The target, a DUF4180 domain-containing protein from the Terrabacteria group, had the sequence: MSDTLTTIQSVQFLVLTPDGEKLKNERDFLDLIGEAMSQGVEWIIVPVERLEDDFFQLKTGLAGHVIQKFVTYRLRLVVLGDISRHVAESRALKAFVYETNHGIQVWFLTALQELDGRLKLMYQRGLLS

The starting design, a 65-residue minibinder, had the sequence: DEEEEEELEELLEVQEFFRRMQRLLESVEGDPDDEEFIEFLESLLNALEPLIEEIRERRRRRRRQ

Predicted starting complex, target first:
Amino acid sequence: MSDTLTTIQSVQFLVLTPDGEKLKNERDFLDLIGEAMSQGVEWIIVPVERLEDDFFQLKTGLAGHVIQKFVTYRLRLVVLGDISRHVAESRALKAFVYETNHGIQVWFLTALQELDGRLKLMYQRGLLS
Amino acid sequence: DEEEEEELEELLEVQEFFRRMQRLLESVEGDPDDEEFIEFLESLLNALEPLIEEIRERRRRRRRQ
């Protein structure tokens, strides 16, 4: 199955399928960023199934480099799925996820209902066009 | 105007995220078990800094006109 363009609360997302190849390195994410830019979308949803465990191990540097690229290219990342086993293993990841979820650059969400609610809040605050 | 209000809100949100990461960094600085987390946070703050400055500069140009 291929990745899709989906509209939620009038915002267009590039949504990766959970059964695709894993995004293993920074180059895979750069390719994804290029696809989003070519489609004119600013939001990407990555299911947890598309990520290897080393993404959630902050010491590898992978997540940090990926987030830097998303910020640089002014794209927003949503990691969608259950990350509880990673958070249980890492106090640092738990703290990071808590703080990023209070911003608008990177969100770690378990369900689309959370995304829907966050987008409504952003719209009310004038952060969505 | 609406564009100016949107830029101000974007600036405030990115600054708040920056401050959150900065506070997190301060809470773990000096802990040898967190050296790699410290490096992660510093790298992220370095990425946010030019975004904040770009927004500020756009606002300065708009206000001069």

The site was a largely helical surface with a hydrophobic centre and charged edges. The binder's second helix laid Phe37, Phe40, Leu44 and Leu48 over a patch that included target Leu58, Ile67, Val71, Ala92 and Phe96, while its first helix covered target Ala95, Glu99 and Thr100. Around these, binder Glu10, Glu13, Arg20 and Asp34 formed salt bridges with target Arg74, Arg125, Glu99 and Arg91, respectively. All structures were generated computationally, and effects on binding were predicted by scoring them rather than measured.

## Trial 1

Arg58Ala, in the binder's second helix, scored below the starting design. Arg58 had been close to the like-charged target Arg74, so alanine might have been expected to relieve repulsion. However, the variant could not be placed reliably on the target, leaving the loss unexplained. The starting sequence remained the working design, the best so far.

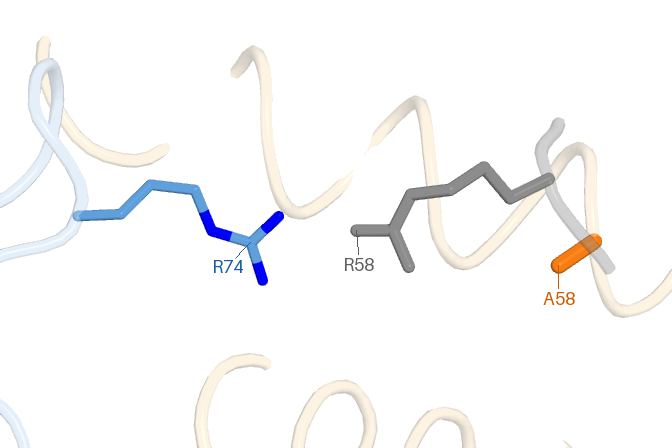
Arg58Ala is overlaid on the earlier pose near target Arg74, with the old side chain gray, the new one orange and the target residue blue. Only one of the repeated predictions is pictured each time, with dashes for its possible hydrogen bonds; the discussion ignores those that don't recur across predictions.

## Trial 2

Leu51Trp/Arg58Glu gave a predicted loss. Binder Leu51 had only grazed target Val71 and Gln105. In principle, tryptophan could fill more space there and glutamate could attract target Arg74, but no dependable binding geometry emerged to show either effect.

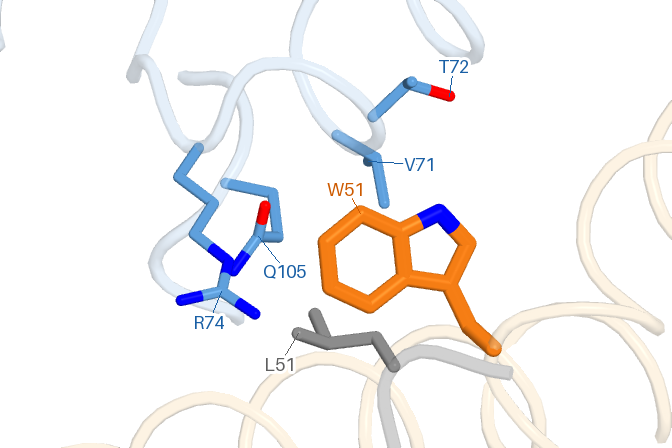
Leu51Trp is shown with target Val71, Thr72, Arg74 and Gln105.

## Trial 3

Phe40Met scored below the working design. The phenylalanine had rested against target Leu58, Ala63, Gly64 and Phe96, whereas the variant's placement was uncertain. A flat, rigid ring may have suited this surface better than flexible methionine.

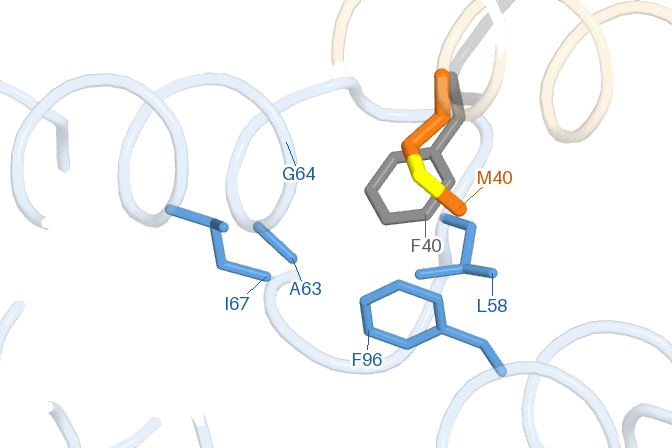
Phe40Met is overlaid on the earlier pose among target Leu58, Ala63, Gly64, Ile67 and Phe96.

## Trial 4

For Phe37Leu/Leu51Arg, a loss was predicted. The pair removed a ring from beside target Leu58, Ala92 and Phe96 and introduced a charge near target Val71. The modelled complex was unreliable, and this trial alone could not separate the two effects.

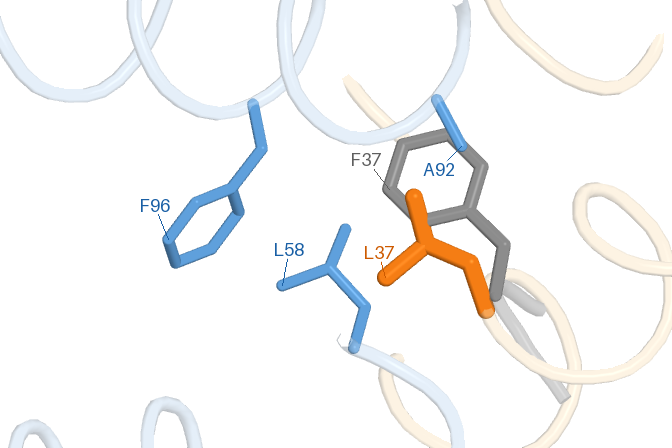
Phe37Leu is shown with target Leu58, Ala92 and Phe96.

## Trial 5

Asp34Glu/Leu44Ala scored below the working design. Glutamate lengthened the acidic loop residue that had paired with target Arg91, while alanine removed most of a side chain that had met target Ile67 and Phe96. Lost hydrophobic packing was a plausible cause, but neither substitution was isolated and the new contacts were uncertain.

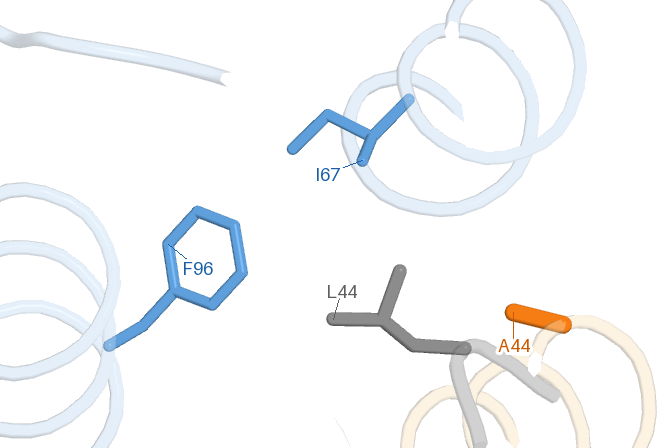
Leu44Ala is shown beside target Ile67 and Phe96.

## Trial 6

Glu10His/Leu44Phe produced a predicted loss. Histidine removed the charge that had paired with target Arg74, and phenylalanine added bulk facing target Ile67 and Phe96. Without a well-defined complex, crowding at binder position 44 remained only a possible explanation.

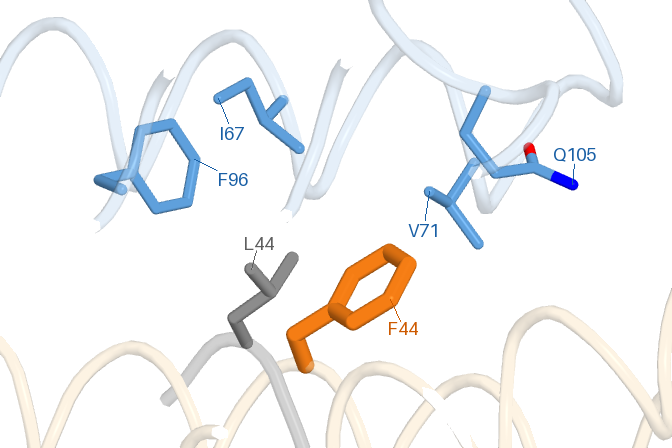
Leu44Phe is overlaid on the earlier pose with target Ile67, Val71, Phe96 and Gln105.

## Trial 7

Phe37Leu alone scored far above the working design and was carried forward. Phenylalanine had touched target Leu58, Ala92 and Phe96, whereas leucine kept only Ala92. Along the binder's first helix, Glu6 gained a salt bridge with target Arg74, Phe17 reached target Val71, and Arg20 met target Gly103. Binder Leu24 and Phe40 lost contact with target Ala95 and Ala63, respectively.

The smaller side chain probably let the whole binder settle more favorably, despite touching less of the target itself. This result also implicated Leu51Arg in the loss in trial 4.

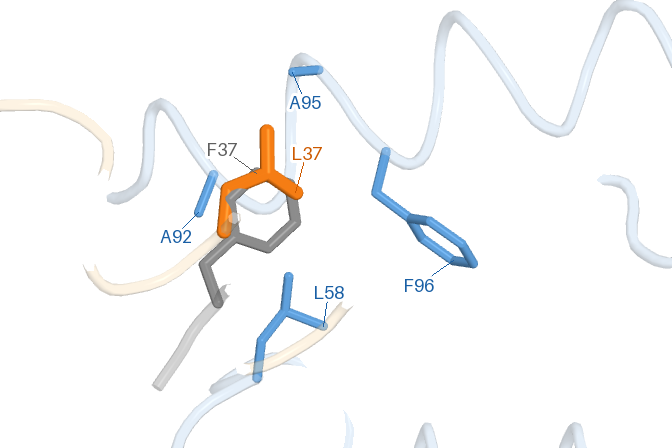
Phe37Leu is shown among target Leu58, Ala92, Ala95 and Phe96.

## Trial 8

Glu10His/Asp31Asn yielded a predicted gain, and both substitutions entered the working design. Binder Glu10 had by then been resting against target Arg74 without a salt bridge. Histidine kept that packing and added a hydrogen bond to the backbone of target Val71, plausibly because its ring can donate a hydrogen bond where a carboxylate cannot. Binder loop position 31 had no persistent target contact with either residue. His10 was thus the likelier contributor, although the pair was not separated.

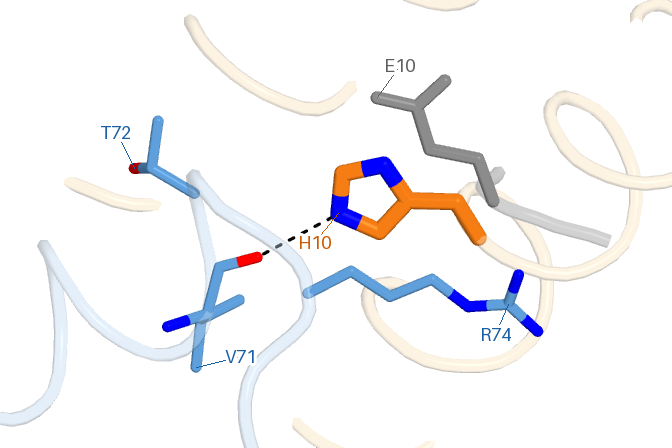
Glu10His is shown with target Val71, Thr72 and Arg74.

## Trial 9

Glu13Asn/Leu51Ile scored about level with the working design and was not kept. Asparagine gave up salt bridges with target Arg74 and Arg76, only brushing Arg76 and Ile104, while isoleucine preserved leucine's packing against target Val71 and Thr72. Target Arg74 also lost its bridge to binder Glu9 but gained a hydrogen bond with binder His10, which may have partly compensated.

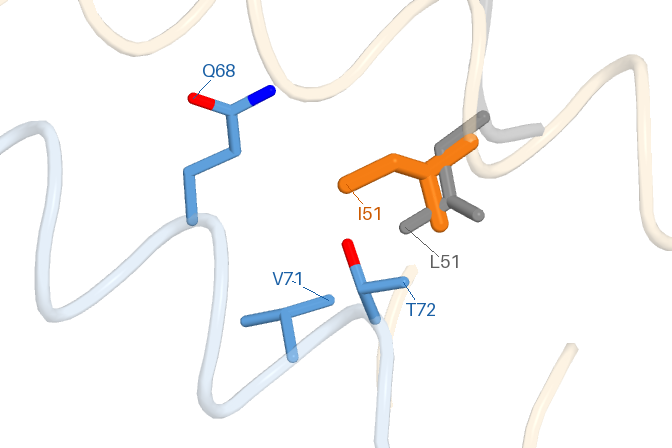
Leu51Ile is shown with target Gln68, Val71 and Thr72.

## Trial 10

Val14Thr left the prediction essentially unchanged and was not adopted. Threonine, similar in shape to valine, maintained the contact with target Val71. Target Arg74 exchanged its salt bridges with binder Glu9 and Glu13 for one with Glu6, suggesting that these first-helix acids could stand in for one another.

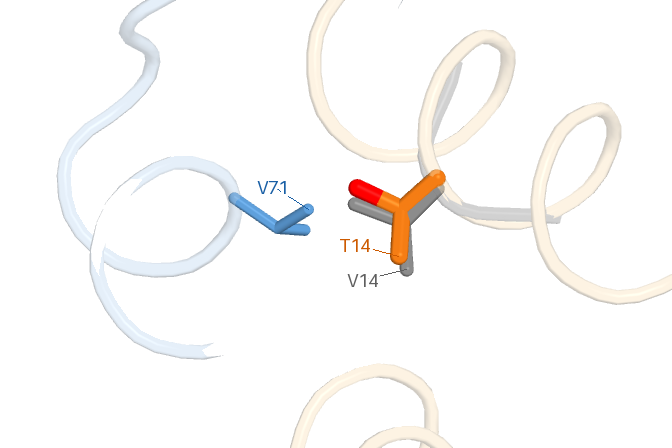
Val14Thr is shown against target Val71.

## Trial 11

Val14Thr/Pro50Arg scored far below the working design. No trustworthy placement was found for the variant. Since Thr14 alone had been tolerated, the loss pointed to Pro50Arg, at least in this combination. Binder Pro50 had made no lasting target contact, so contacts offered no explanation, though the proline may have shaped the second helix.

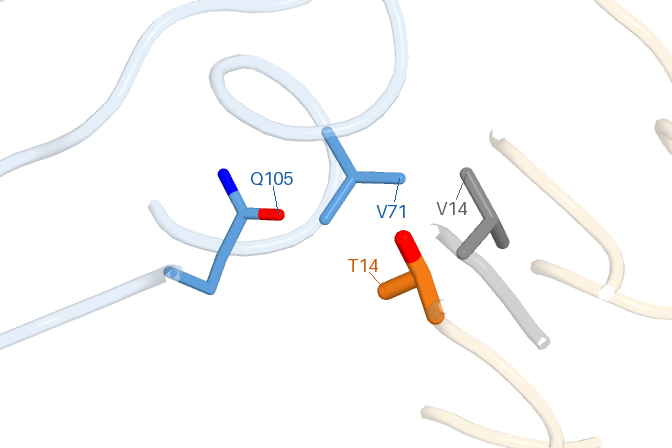
Val14Thr is shown with target Val71 and Gln105.

## Trial 12

Ala47Ser led to a predicted loss. Serine still lay against target Gln68, which binder Leu48 now also touched. Farther away, binder His10 lost its hydrogen bond to target Val71, and binder Glu9 and Glu13 lost their bridges to target Arg74. The added hydroxyl may have shifted the binder. Those bridges had gone without cost in trial 10, albeit with a replacement, so the hydrogen bond perhaps mattered more.

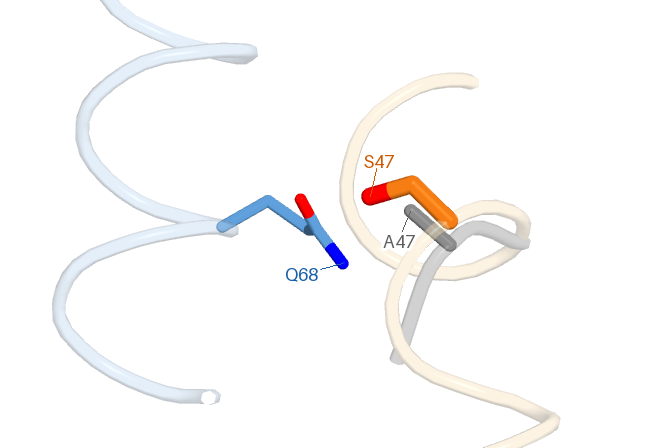
Ala47Ser is shown beside target Gln68.

## Trial 13

With Asp34Glu/Leu48Gly, the predicted loss was large. Glutamate retained the salt bridge to target Arg91, but glycine lost leucine's contact with target Val71, and binder Glu36 no longer hydrogen-bonded to the backbone of target Lys59. Glycine both removes hydrophobic bulk and tends to destabilize helices, making it the likelier cause, though it was not tested alone.

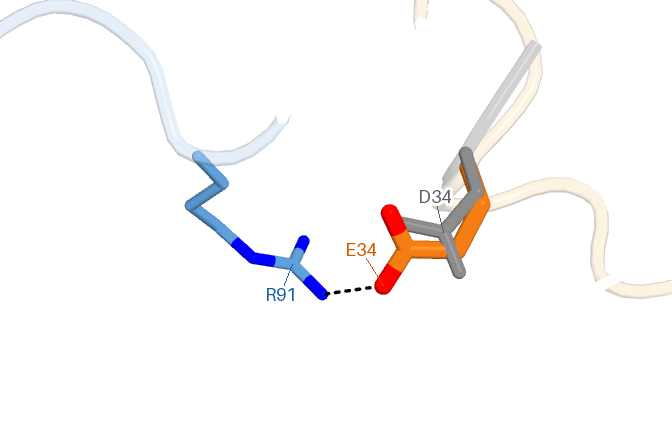
Asp34Glu is shown with target Arg91.

## Trial 14

Glu6Arg/Glu49Arg made no appreciable difference to the score, and the working design stood. Binder Glu6 had scarcely reached target Arg74. Arginine there formed a salt bridge with target Glu42 but also lay near the positive Arg74, so attraction and repulsion may have cancelled. Binder position 49 had no sustained target contact before or after.

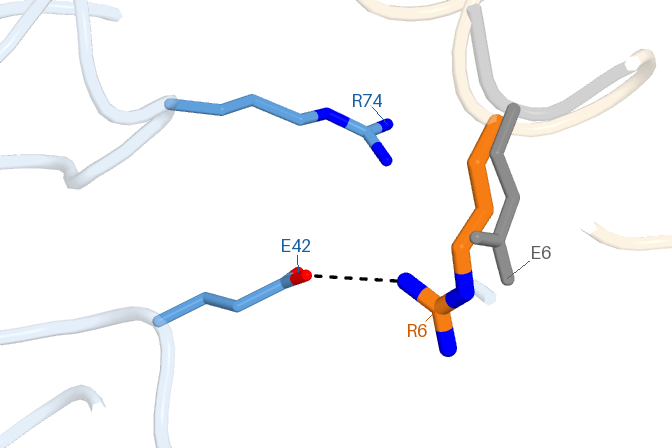
Glu6Arg is shown with target Glu42 and Arg74.

## Trial 15

Asp34Arg scored far below the working design. Aspartate in the binder's loop had paired with target Arg91, and after the charge reversal the binder could not be positioned with confidence. Replacing that attraction with repulsion between arginines was the simplest interpretation.

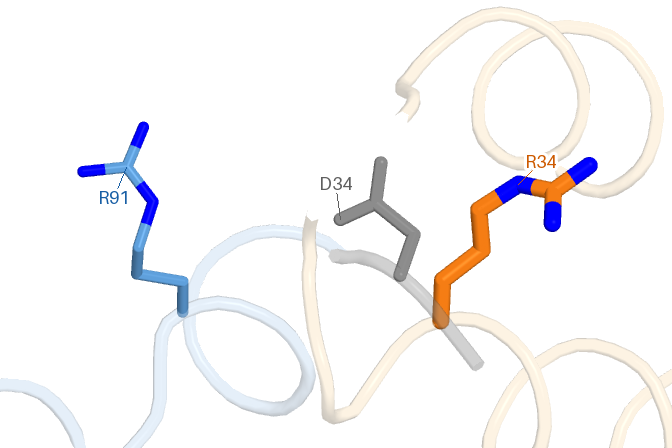
Asp34Arg is shown near target Arg91.

## Trial 16

Phe17Leu/Ala47Gly brought neither a clear predicted gain nor a loss and was set aside. Leucine kept the ring's contacts with target Val71 and Gln105 but not Ile67, and glycine hardly reached target Gln68. Binder Leu48 lost its packing against target Val71, while binder His10 gained a hydrogen bond to the backbone of target Thr72, possibly offsetting the reduced packing.

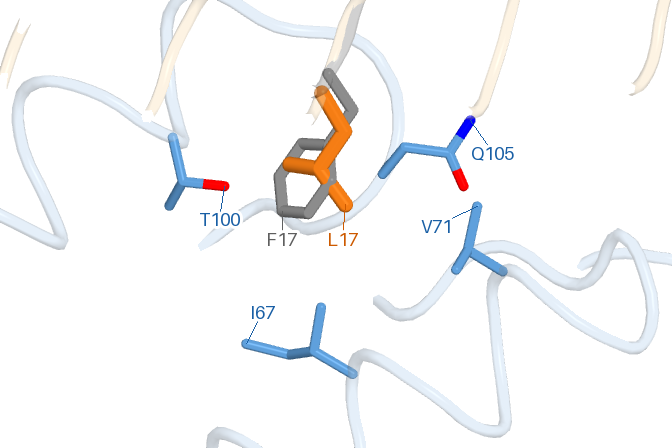
Phe17Leu is shown among target Ile67, Val71, Thr100 and Gln105.

## Trial 17

His10Asn scored below the working design. Asparagine hydrogen-bonded to target Arg76 instead of the Val71 backbone and no longer lay against Arg74. Binder Glu9 lost its bridge to target Arg74 and binder Glu36 its bond to target Lys59, although binder Leu44 and Leu48 gained contact with target Gln68. This single substitution suggested that histidine's combination of ring packing and hydrogen bonding suited the site better than a small amide.

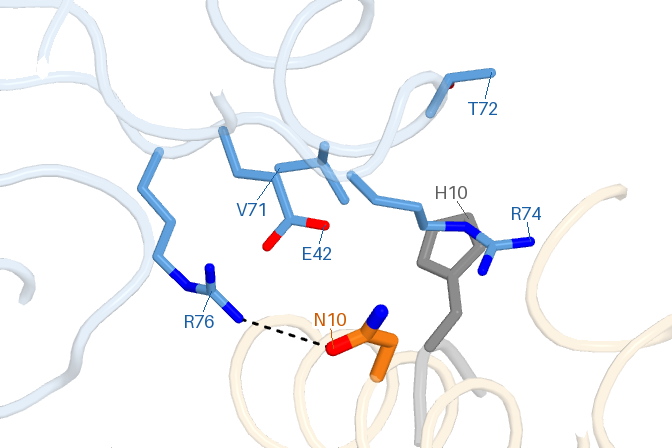
His10Asn is shown with target Glu42, Val71, Thr72, Arg74 and Arg76.

## Trial 18

Gln22Glu/Glu42Arg scored about the same as the working design and was not retained. These binder positions, one on each helix, made no stable target contact in either form, consistent with their tolerance of altered charge.

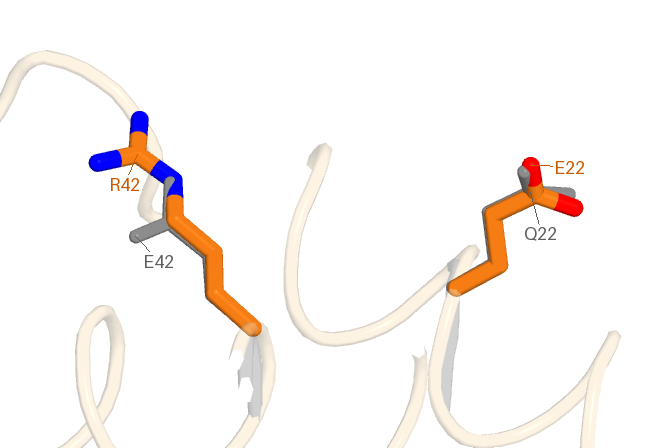
The binder's Gln22Glu/Glu42Arg substitutions are shown, with no target residue near enough to draw.

## Trial 19

His10Glu/Leu37Phe, which restored two starting residues, gave a large predicted loss. Glutamate formed a salt bridge with target Arg74 but lacked the bond to the Val71 backbone. Phenylalanine regained target Leu58, and binder Leu24 met target Ala95 and Phe96. Meanwhile, binder Glu9 and Glu13 lost their bridges to target Arg74, and binder Glu36 its bond to target Lys59. The added hydrophobic contact apparently came with a poorer overall fit. Asn31, the only remaining change from the start, was not enough to preserve the gains.

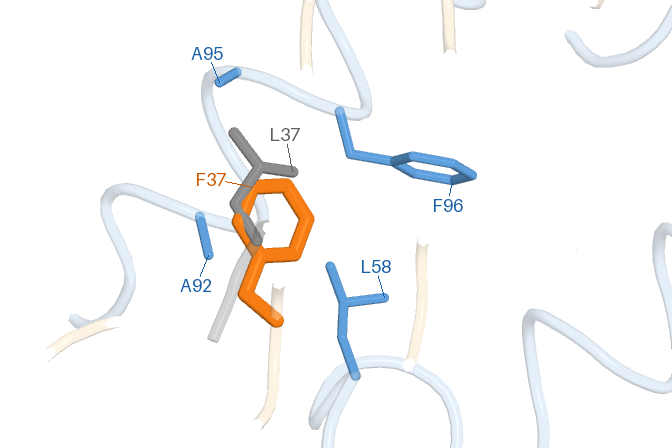
Leu37Phe is shown among target Leu58, Ala92, Ala95 and Phe96.

## Final design and target preferences

The best design came from trial 8, carried Glu10His/Asp31Asn/Phe37Leu, and scored far above the start, with a confidently predicted interface.

Its sequence was: DEEEEEELEHLLEVQEFFRRMQRLLESVEGNPDDEELIEFLESLLNALEPLIEEIRERRRRRRRQ

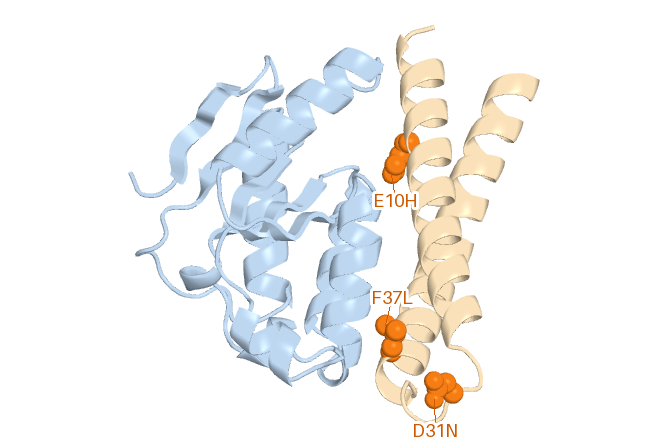
The final complex is shown with the target pale blue, the binder pale orange and the side chains that differ from the start as orange spheres.

The predictions favored a hydrophobic binder face with carefully sized side chains: leucine rather than phenylalanine at 37 against target Ala92, phenylalanine rather than methionine at 40 against target Leu58, Gly64 and Phe96, and alanine rather than serine at 47 against target Gln68. Binder Val14, Phe17, Leu48 and Leu51 surrounded target Val71, and variants with conservative replacements at 14, 17 or 51 were tolerated.

At the edges, they favored histidine at binder position 10, reaching the target Val71 backbone and Arg74, and an acid at 34 opposite target Arg91. First-helix glutamates complemented target Arg74 and Arg76, though individual bridges appeared dispensable. Binder Arg20, Met21, Leu24 and Glu36 also lined the interface but were never varied.

The predictions argued against arginine at binder positions 34, 50 and 51 and against shortening Arg58 to alanine. Less certainly, because the substitutions came in pairs, they also disfavored glycine at 48, tryptophan at 51, glutamate at 58, and alanine or phenylalanine at 44.